# Side-chain swaps in a minibinder against a Leptospirillum HEPN domain-containing protein

A lone tryptophan sits amid the aromatic side chains of the site studied here, on a HEPN domain-containing protein from Leptospirillum. Every structure described is computed, and every verdict on binding comes from assessing those modelled interfaces, not from measurement.

Target sequence: MPNSTDHLRYAEKHESFSNYLITQNIYLGWAITGLFYAAIHYIEAFLATVNIHSSQHRTRDSIIAENENLREVFLDFQELKNDSTQARYYGSEFTSDIVQERLENLQSLKSHILSLTK

Starting binder, 63 residues: SYEEVRKAFFKTYDEKIDLAQSGEKSVEEVNEELDELMEKALEELKEIAKENGDPDSYIGALN

This is the structural model for those sequences.
């Protein structure tokens, strides 16, 4: 099972690839999906430090919404999840402006998560 | 199971990003392969949802 350090490494990998796509203004749907996967890993990095695991009865969404340390990033997480779902499952296209907004969502979530692990 | 499809998807996805970042494959090649990977994963998730009697919304299991 990945530990917190493993999750942070995966988050940075997804973030780095998405940043490249964004900078080149190509494959923006995959860029958004990568931002969402990075957000998942930032969240899971925190959850690993406190031994919290999602299940069929306690989903990641509910954990984030209910946890006093994570609820602050719930809206950022939901915006990334919604757009990634549109990109992956419904073939939606995204403008660079929308992708920039999602990048800001990730940066806000990342900053908050990293402040928790200090 | 949904979990098995998810694990296989993310493992392969991670490997393909590594190939793009190392330069072993072009970004274009990797993104074409990611499209194929996603299409295959969605087909598998749809089959599992059909077998379980779950709604198509369960194909979001890749998150």
């Amino acid at each position: 099972m990945p530990n917190s350090t493993d999750h942070l490494r995966y988050a940075e990998k997804h973030e780095s690839f998405s940043n490249y796509l964004i900078t080149q203004n190509i494959y923006l749907g995959w860029a958004i999906t990568g931002l969402f996967y990075a957000a998942i890993h930032y969240i899971e990095a925190f959850l690993a430090t406190v031994n919290i695991h999602s299940s069929q009865h306690r989903t990641r969404d509910s954990i984030i919404a209910e946890n006093e340390n994570l609820r602050e990033v719930f809206l950022d997480f939901q915006e990334l999840k919604n757009d990634s779902t549109q990109a992956r499952y419904y073939g939606s296209e995204f403008t660079s402006d929308i992708v920039q907004e999602r990048l800001e969502n990730l940066q806000s979530l990342k900053s908050h998560i990293l402040s928790l692990t200090k | 199971s949904y979990e098995e499809v998810r694990k296989a998807f993310f493992k392969t996805y991670d490997e393909k990003i590594d190939l793009a970042q190392s330069g072993e494959k072009s970004v274009e090649e990797v993104n074409e392969e990611l499209d194929e990977l996603m299409e295959k994963a969605l087909e598998e998730l749809k089959e599992i949802a059909k077998e379980n009697g779950d709604p198509d919304s369960y194909i979001g299991a890749l998150n």

The binder begins with its first helix against target Lys13, His14, Phe17, Trp30 and Tyr37. Its second helix runs from target Tyr20 and Tyr27, past Trp30, to Arg88 and Tyr89, and its terminal loop reaches target Tyr89 and Phe36. Each step applies one or more swaps to the working design, the best sequence so far.

## 1. I17N

I17N, in the first helix, is predicted to be strongly deleterious. Binder Ile17 rests against target Lys13 and Phe17, whereas the variant cannot be placed reliably on the target. A polar amide is probably a poor partner for an aromatic ring and the hydrocarbon stem of a lysine. Isoleucine stays.

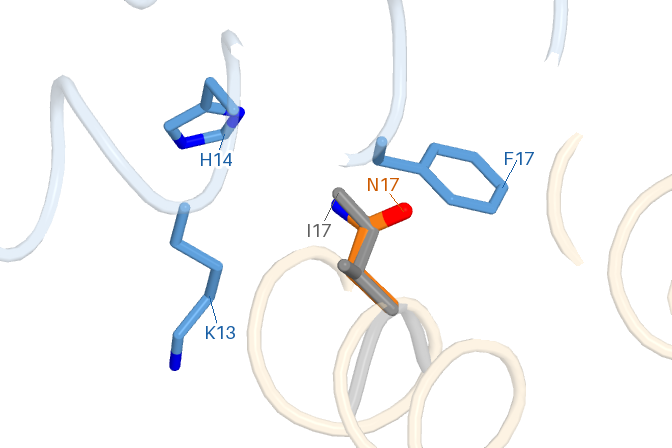
I17N, overlaid on the earlier pose, with the old side chain in gray, the new in orange, and target Lys13, His14 and Phe17 in blue. Here and below, any dashes link polar atoms that lie close in one sampled model; only those that persist from model to model count as bonds in the text.

## 2. D18M/L42W

Together, D18M/L42W are predicted to be severely damaging and are discarded. Binder Asp18 forms a salt bridge with target Lys13, and binder Leu42 lies against target Tyr89; after the swaps, no credible complex emerges. The lost charge, the bulky indole or both could be responsible.

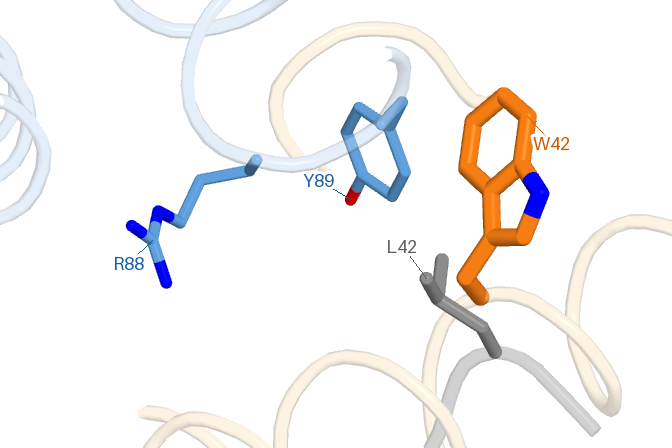
L42W beside target Arg88 and Tyr89.

## 3. V27M/E28M/L62Y/N63Y

The combination V27M/E28M/L62Y/N63Y is predicted to be highly deleterious. In the second helix, binder Val27 meets target Tyr20 and Tyr27, and binder Glu28 grazes the latter. In the loop, binder Leu62 makes a backbone hydrogen bond to target Tyr89, and binder Asn63 touches target Phe36. Larger side chains may crowd these sites, but the variant's placement is too uncertain to tell, and it is dropped.

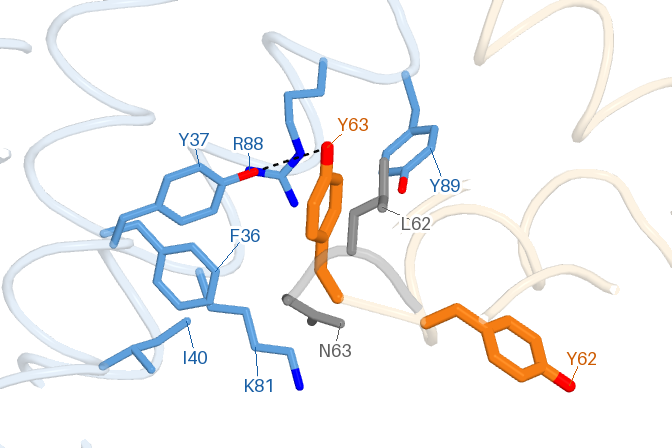
L62Y and N63Y near target Phe36, Tyr37, Arg88 and Tyr89.

## 4. D14V/L62W

D14V/L62W is predicted to be very damaging. Valine cannot reproduce the salt bridge from binder Asp14 to target Lys13, while tryptophan adds bulk where the binder's loop backbone bonds to target Tyr89. Either could explain why no dependable binding arrangement is found. The starting sequence remains the working design.

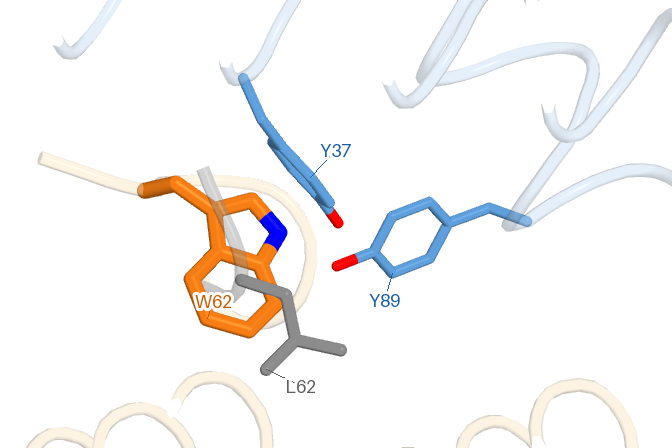
L62W, overlaid on the earlier pose, with target Tyr37 and Tyr89.

## 5. F10I

The single swap F10I is predicted to be deleterious. Binder Phe10, in the first helix, presses against target Tyr37, which isoleucine scarcely reaches. New contacts appear elsewhere, from binder Phe9 to target Trp30 and from the binder's loop to target Thr85 and Arg88, but they apparently cannot replace the ring packing. Phenylalanine is retained.

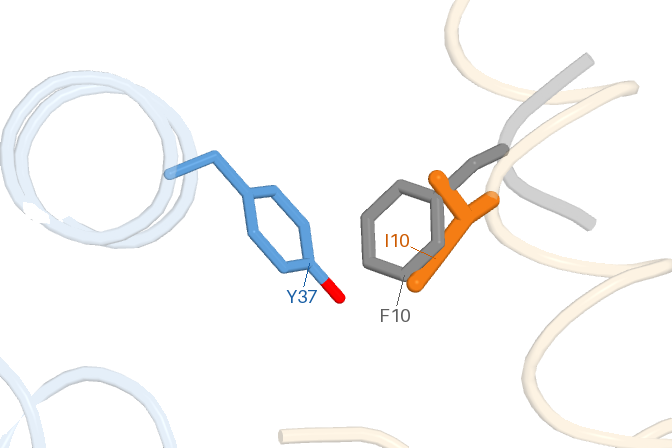
F10I next to target Tyr37.

## 6. N31S/L42I

N31S/L42I, both in the second helix, is predicted to be beneficial and becomes the working design. The partners are unchanged: binder Ser31 meets target Tyr27, and binder Ile42 meets target Tyr89. Elsewhere, binder Tyr13 gains a hydrogen bond to target His14 and contact with target Thr33, binder Phe9 shifts from target Tyr37 to Trp30, and some packing on target Phe17 and Tyr27 is lost. The helices may settle better overall, though neither swap can be credited alone.

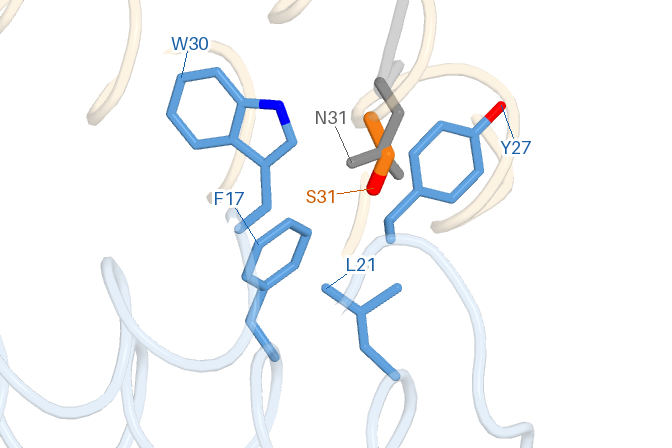
N31S among target Phe17, Leu21, Tyr27 and Trp30.

## 7. E32V

E32V is predicted to be damaging and is not kept. Binder Glu32, in the second helix, hydrogen-bonds to target Tyr27, whereas valine only brushes it; binder Ile59 also loses its packing on target Tyr89. A long polar side chain seems better suited to reaching the tyrosine hydroxyl.

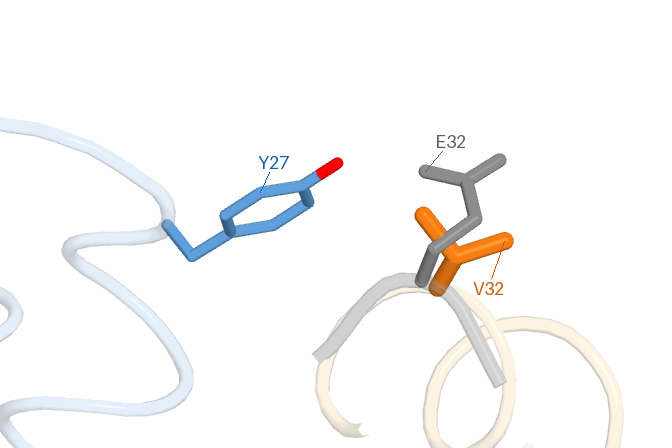
E32V next to target Tyr27.

## 8. V27I/I59V

The pair V27I/I59V is predicted to be strongly deleterious. Binder Val27 nestles among target Phe17, Tyr20 and Leu21, and binder Ile59 lies on target Tyr89 and Tyr90. Each swap adds or removes just one carbon, yet the variant has no trustworthy placement. The contacts do not explain so large an effect, and both swaps are dropped.

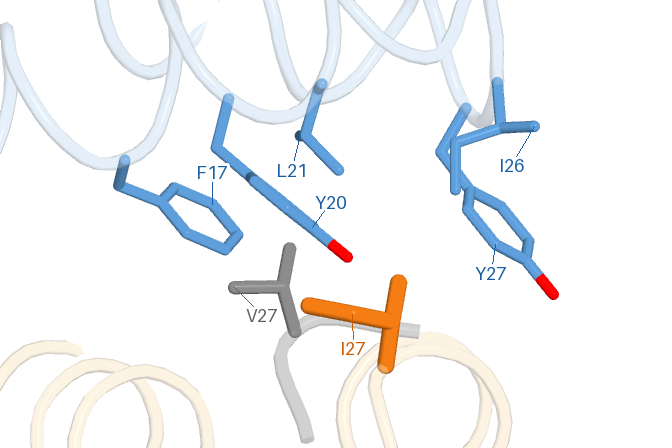
V27I with target Phe17, Tyr20, Leu21, Ile26 and Tyr27.

## 9. F9R

In the first helix, F9R is predicted to be deleterious. Binder Phe9 leans on target Trp30; arginine instead touches and hydrogen-bonds to target Tyr89, bringing its positive charge close to target Arg88. Binder contacts with target Thr33 and His14 also thin out. Repulsion and lost packing plausibly outweigh the new bond, and the working design stands.

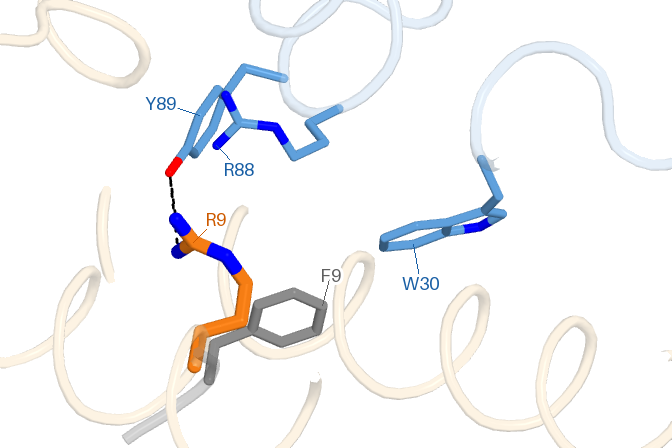
F9R near target Trp30, Arg88 and Tyr89.

## 10. S57A

The loop swap S57A is predicted to be highly advantageous and is carried forward. Binder Ser57 has a backbone hydrogen bond to target Tyr90, while alanine makes no lasting contact, so local interactions do not explain the gain. The binder may instead reseat itself: its Gln21 now bonds to the backbone of target Lys13, and its Glu32 and Leu34 pack against target Tyr27 and Phe17, respectively. Some packing on target His14, Trp30 and Thr33 is given up.

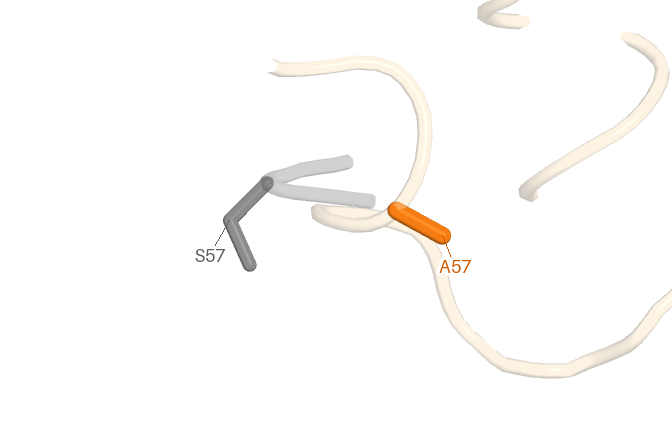
S57A, with the old binder overlaid on the new pose and no target residue near enough to draw.

## 11. V27G/E28M/L34N/M38V

V27G/E28M/L34N/M38V is predicted to be severely damaging. Along the second helix, binder Val27 covers target Tyr20 and Leu21, and binder Glu28 covers target Ile26 and Tyr27. Binder Leu34 and Met38 share target Trp30 and also reach target Phe17 and Arg88, respectively. The variant finds no convincing fit, probably because much of this nonpolar face is removed, and glycine may also loosen the helix. None of the swaps is kept.

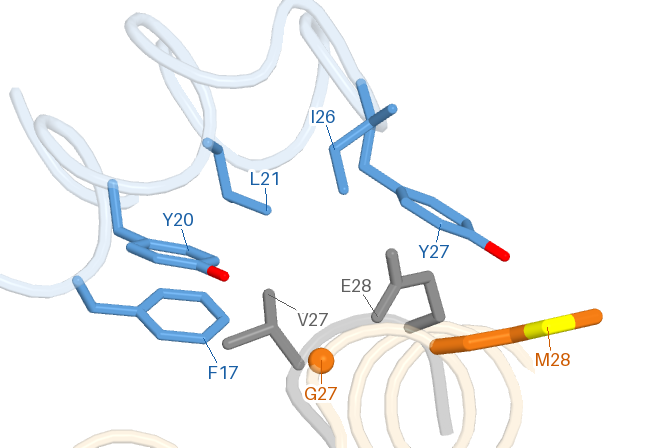
V27G and E28M, overlaid on the earlier pose, near target Tyr20, Leu21, Ile26 and Tyr27.

## 12. E51A/N63D

E51A/N63D is predicted to be neutral, leaving the working design unchanged. Binder position 51 has no persistent target contact with either side chain. At the binder's terminus, Asp63 stays against target Phe36 but trades the asparagine's hydrogen bond to target Thr85 for a salt bridge with target Arg88. The loop gains backbone bonds to target Arg88 and Tyr89 and loses packing on target Tyr90. These exchanges may balance, or E51A may mask a gain.

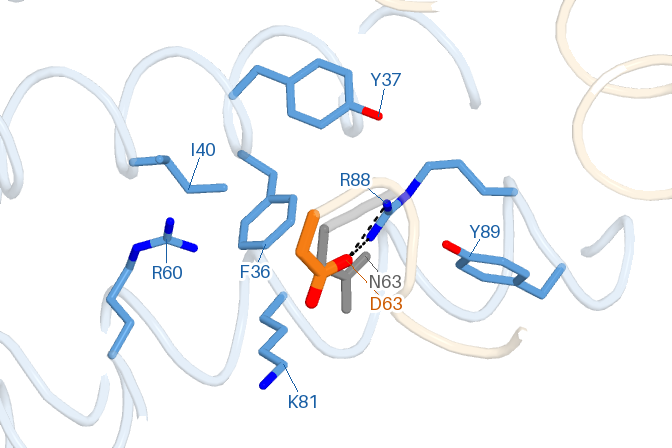
N63D with target Phe36, Lys81, Arg88 and Tyr89.

## 13. M38L/N63D

The pairing M38L/N63D is predicted to be beneficial, and both swaps are adopted. Binder Leu38 preserves the methionine's packing on target Trp30 and Arg88. Binder Asp63 now bridges to target Lys81 as well as Arg88, and the other loop contacts change as in step 12. The less flexible leucine may help seat the loop, but the two steps also differ at binder position 51, so its role is not isolated.

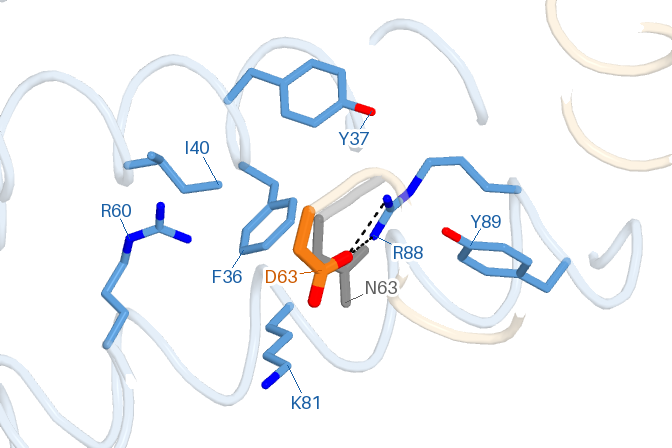
N63D among target Phe36, Arg60, Lys81 and Arg88.

## 14. I17L/E28M/S31T/I42L

As a set, I17L/E28M/S31T/I42L is predicted to be tolerated, with no clear gain, and is not adopted. Binder Leu17, Met28 and Thr31 add contact with target His14, Tyr27 and Trp30, respectively, while binder Leu42 stays on target Tyr89. However, binder Arg6 approaches the similarly charged target Arg60, and binder Gln21 loses its bond to the backbone of target Lys13. These costs may cancel the extra packing.

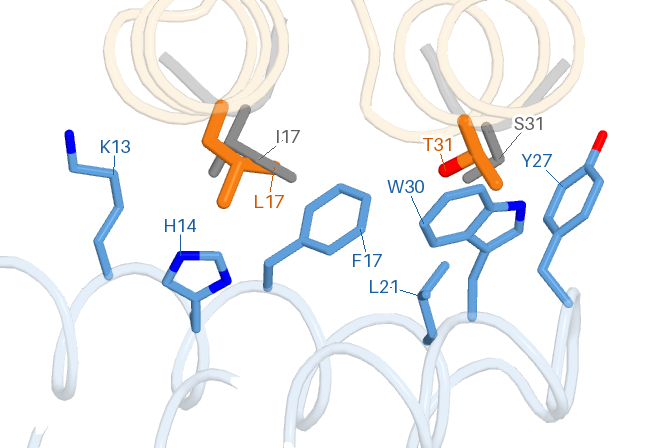
I17L and S31T with target Lys13, His14, Phe17, Tyr27 and Trp30.

## 15. D63Q

On its own, D63Q is predicted to be deleterious. Glutamine still touches target Phe36 but forfeits the salt bridges to target Lys81 and Arg88. With no other swap involved, this suggests that a negative side chain matters beside this basic patch. Aspartate stays.

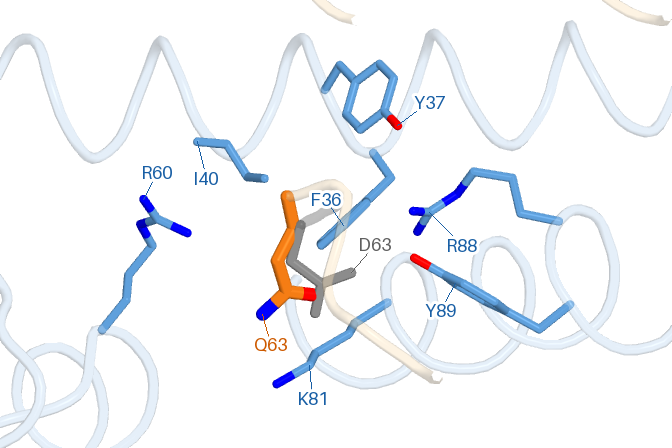
D63Q near target Phe36, Lys81 and Arg88.

## 16. Q21E/D63S

Q21E/D63S is predicted to be very damaging and is set aside. Binder Gln21 lies against target Lys13 and bonds to its backbone; glutamate, lacking the amide donor, hardly meets it. Binder Ser63 loses the salt bridges and only skims target Phe36, Ile40, Arg60 and Arg88, while binder Gly60 loses its backbone bond to target Tyr89. Serine may be too small as well as uncharged, though both swaps could contribute.

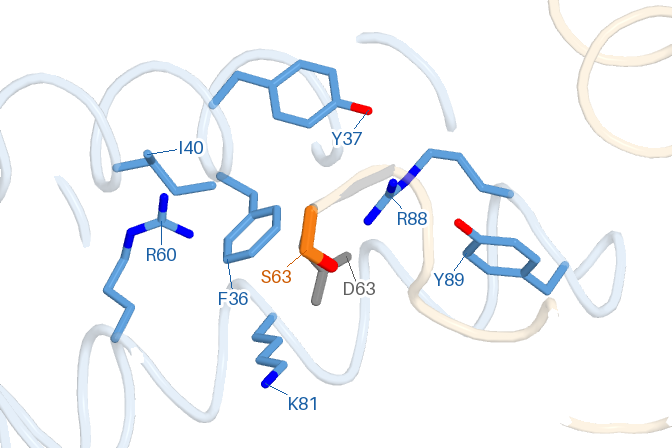
D63S with target Phe36, Ile40, Arg60, Lys81 and Arg88.

## 17. Y13L/Q21L/S31N/D35N

Y13L/Q21L/S31N/D35N is predicted to be advantageous and enters the working design. Binder Leu13 still packs against target His14 and Tyr37, without the tyrosine's hydrogen bond to the former or its contact with target Trp30. Binder position 21 moves from target Lys13 to Ser16. The restored binder Asn31 stays on target Tyr27, and binder Asn35 keeps the hydrogen bond to target Trp30. Binder Asp14 and Asp18 gain packing on target Tyr10 and Lys13, respectively. A neutral amide may be easier to bury beside the indole, but the individual effects cannot be separated.

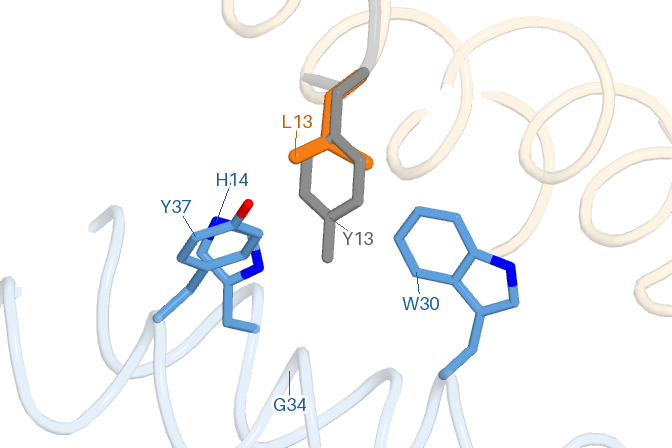
Y13L among target His14, Trp30, Gly34 and Tyr37.

## What the target asks of a binder

The best design overall comes from step 17 and is predicted to bind far better than the start. Its net swaps are Y13L/Q21L/D35N/M38L/L42I/S57A/N63D, and its interface is modelled with confidence.

Final binder: SYEEVRKAFFKTLDEKIDLALSGEKSVEEVNEELNELLEKAIEELKEIAKENGDPDAYIGALD

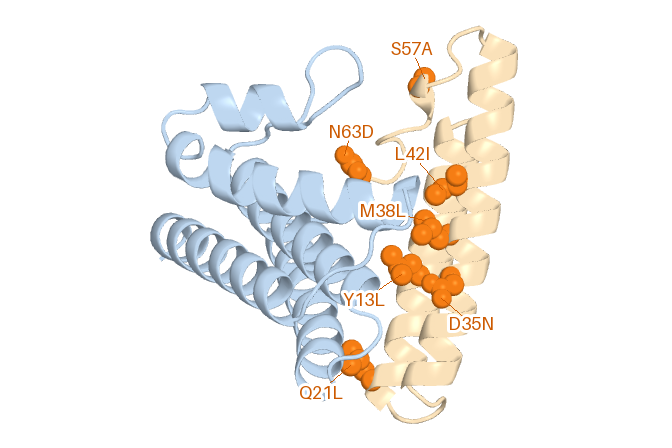
The final complex, with the target in pale blue, the binder in pale orange and side chains that differ from the start as orange spheres.

The predictions favor a nonpolar face laid across the target's aromatic residues. On the binder, that means phenylalanine at 10 against target Tyr37, an aliphatic side chain at 17 against target Phe17, valine at 27 against target Tyr20, leucines at 34 and 38 around target Trp30, and isoleucine or leucine at 42 against target Tyr89. Leucine also serves at binder positions 13 and 21, while 31 accepts several small polar residues.

Around this face, they favor matched polar groups: binder Asp14 and Asp18 for target Lys13, binder Glu32 for target Tyr27, a hydrogen-bond acceptor at binder 35 for target Trp30, and binder Asp63 for target Lys81 and Arg88. The binder's loop holds target Tyr89 largely through backbone bonds and fares much better with alanine than serine at 57.

Single swaps argue against a polar residue at binder 17, a positive charge at 9, losing the ring at 10, or removing the acids at 32 and 63. Large aromatics at binder 42, 62 and 63, and replacements for its Val27, also appear unfavorable, although that evidence comes only from combined swaps.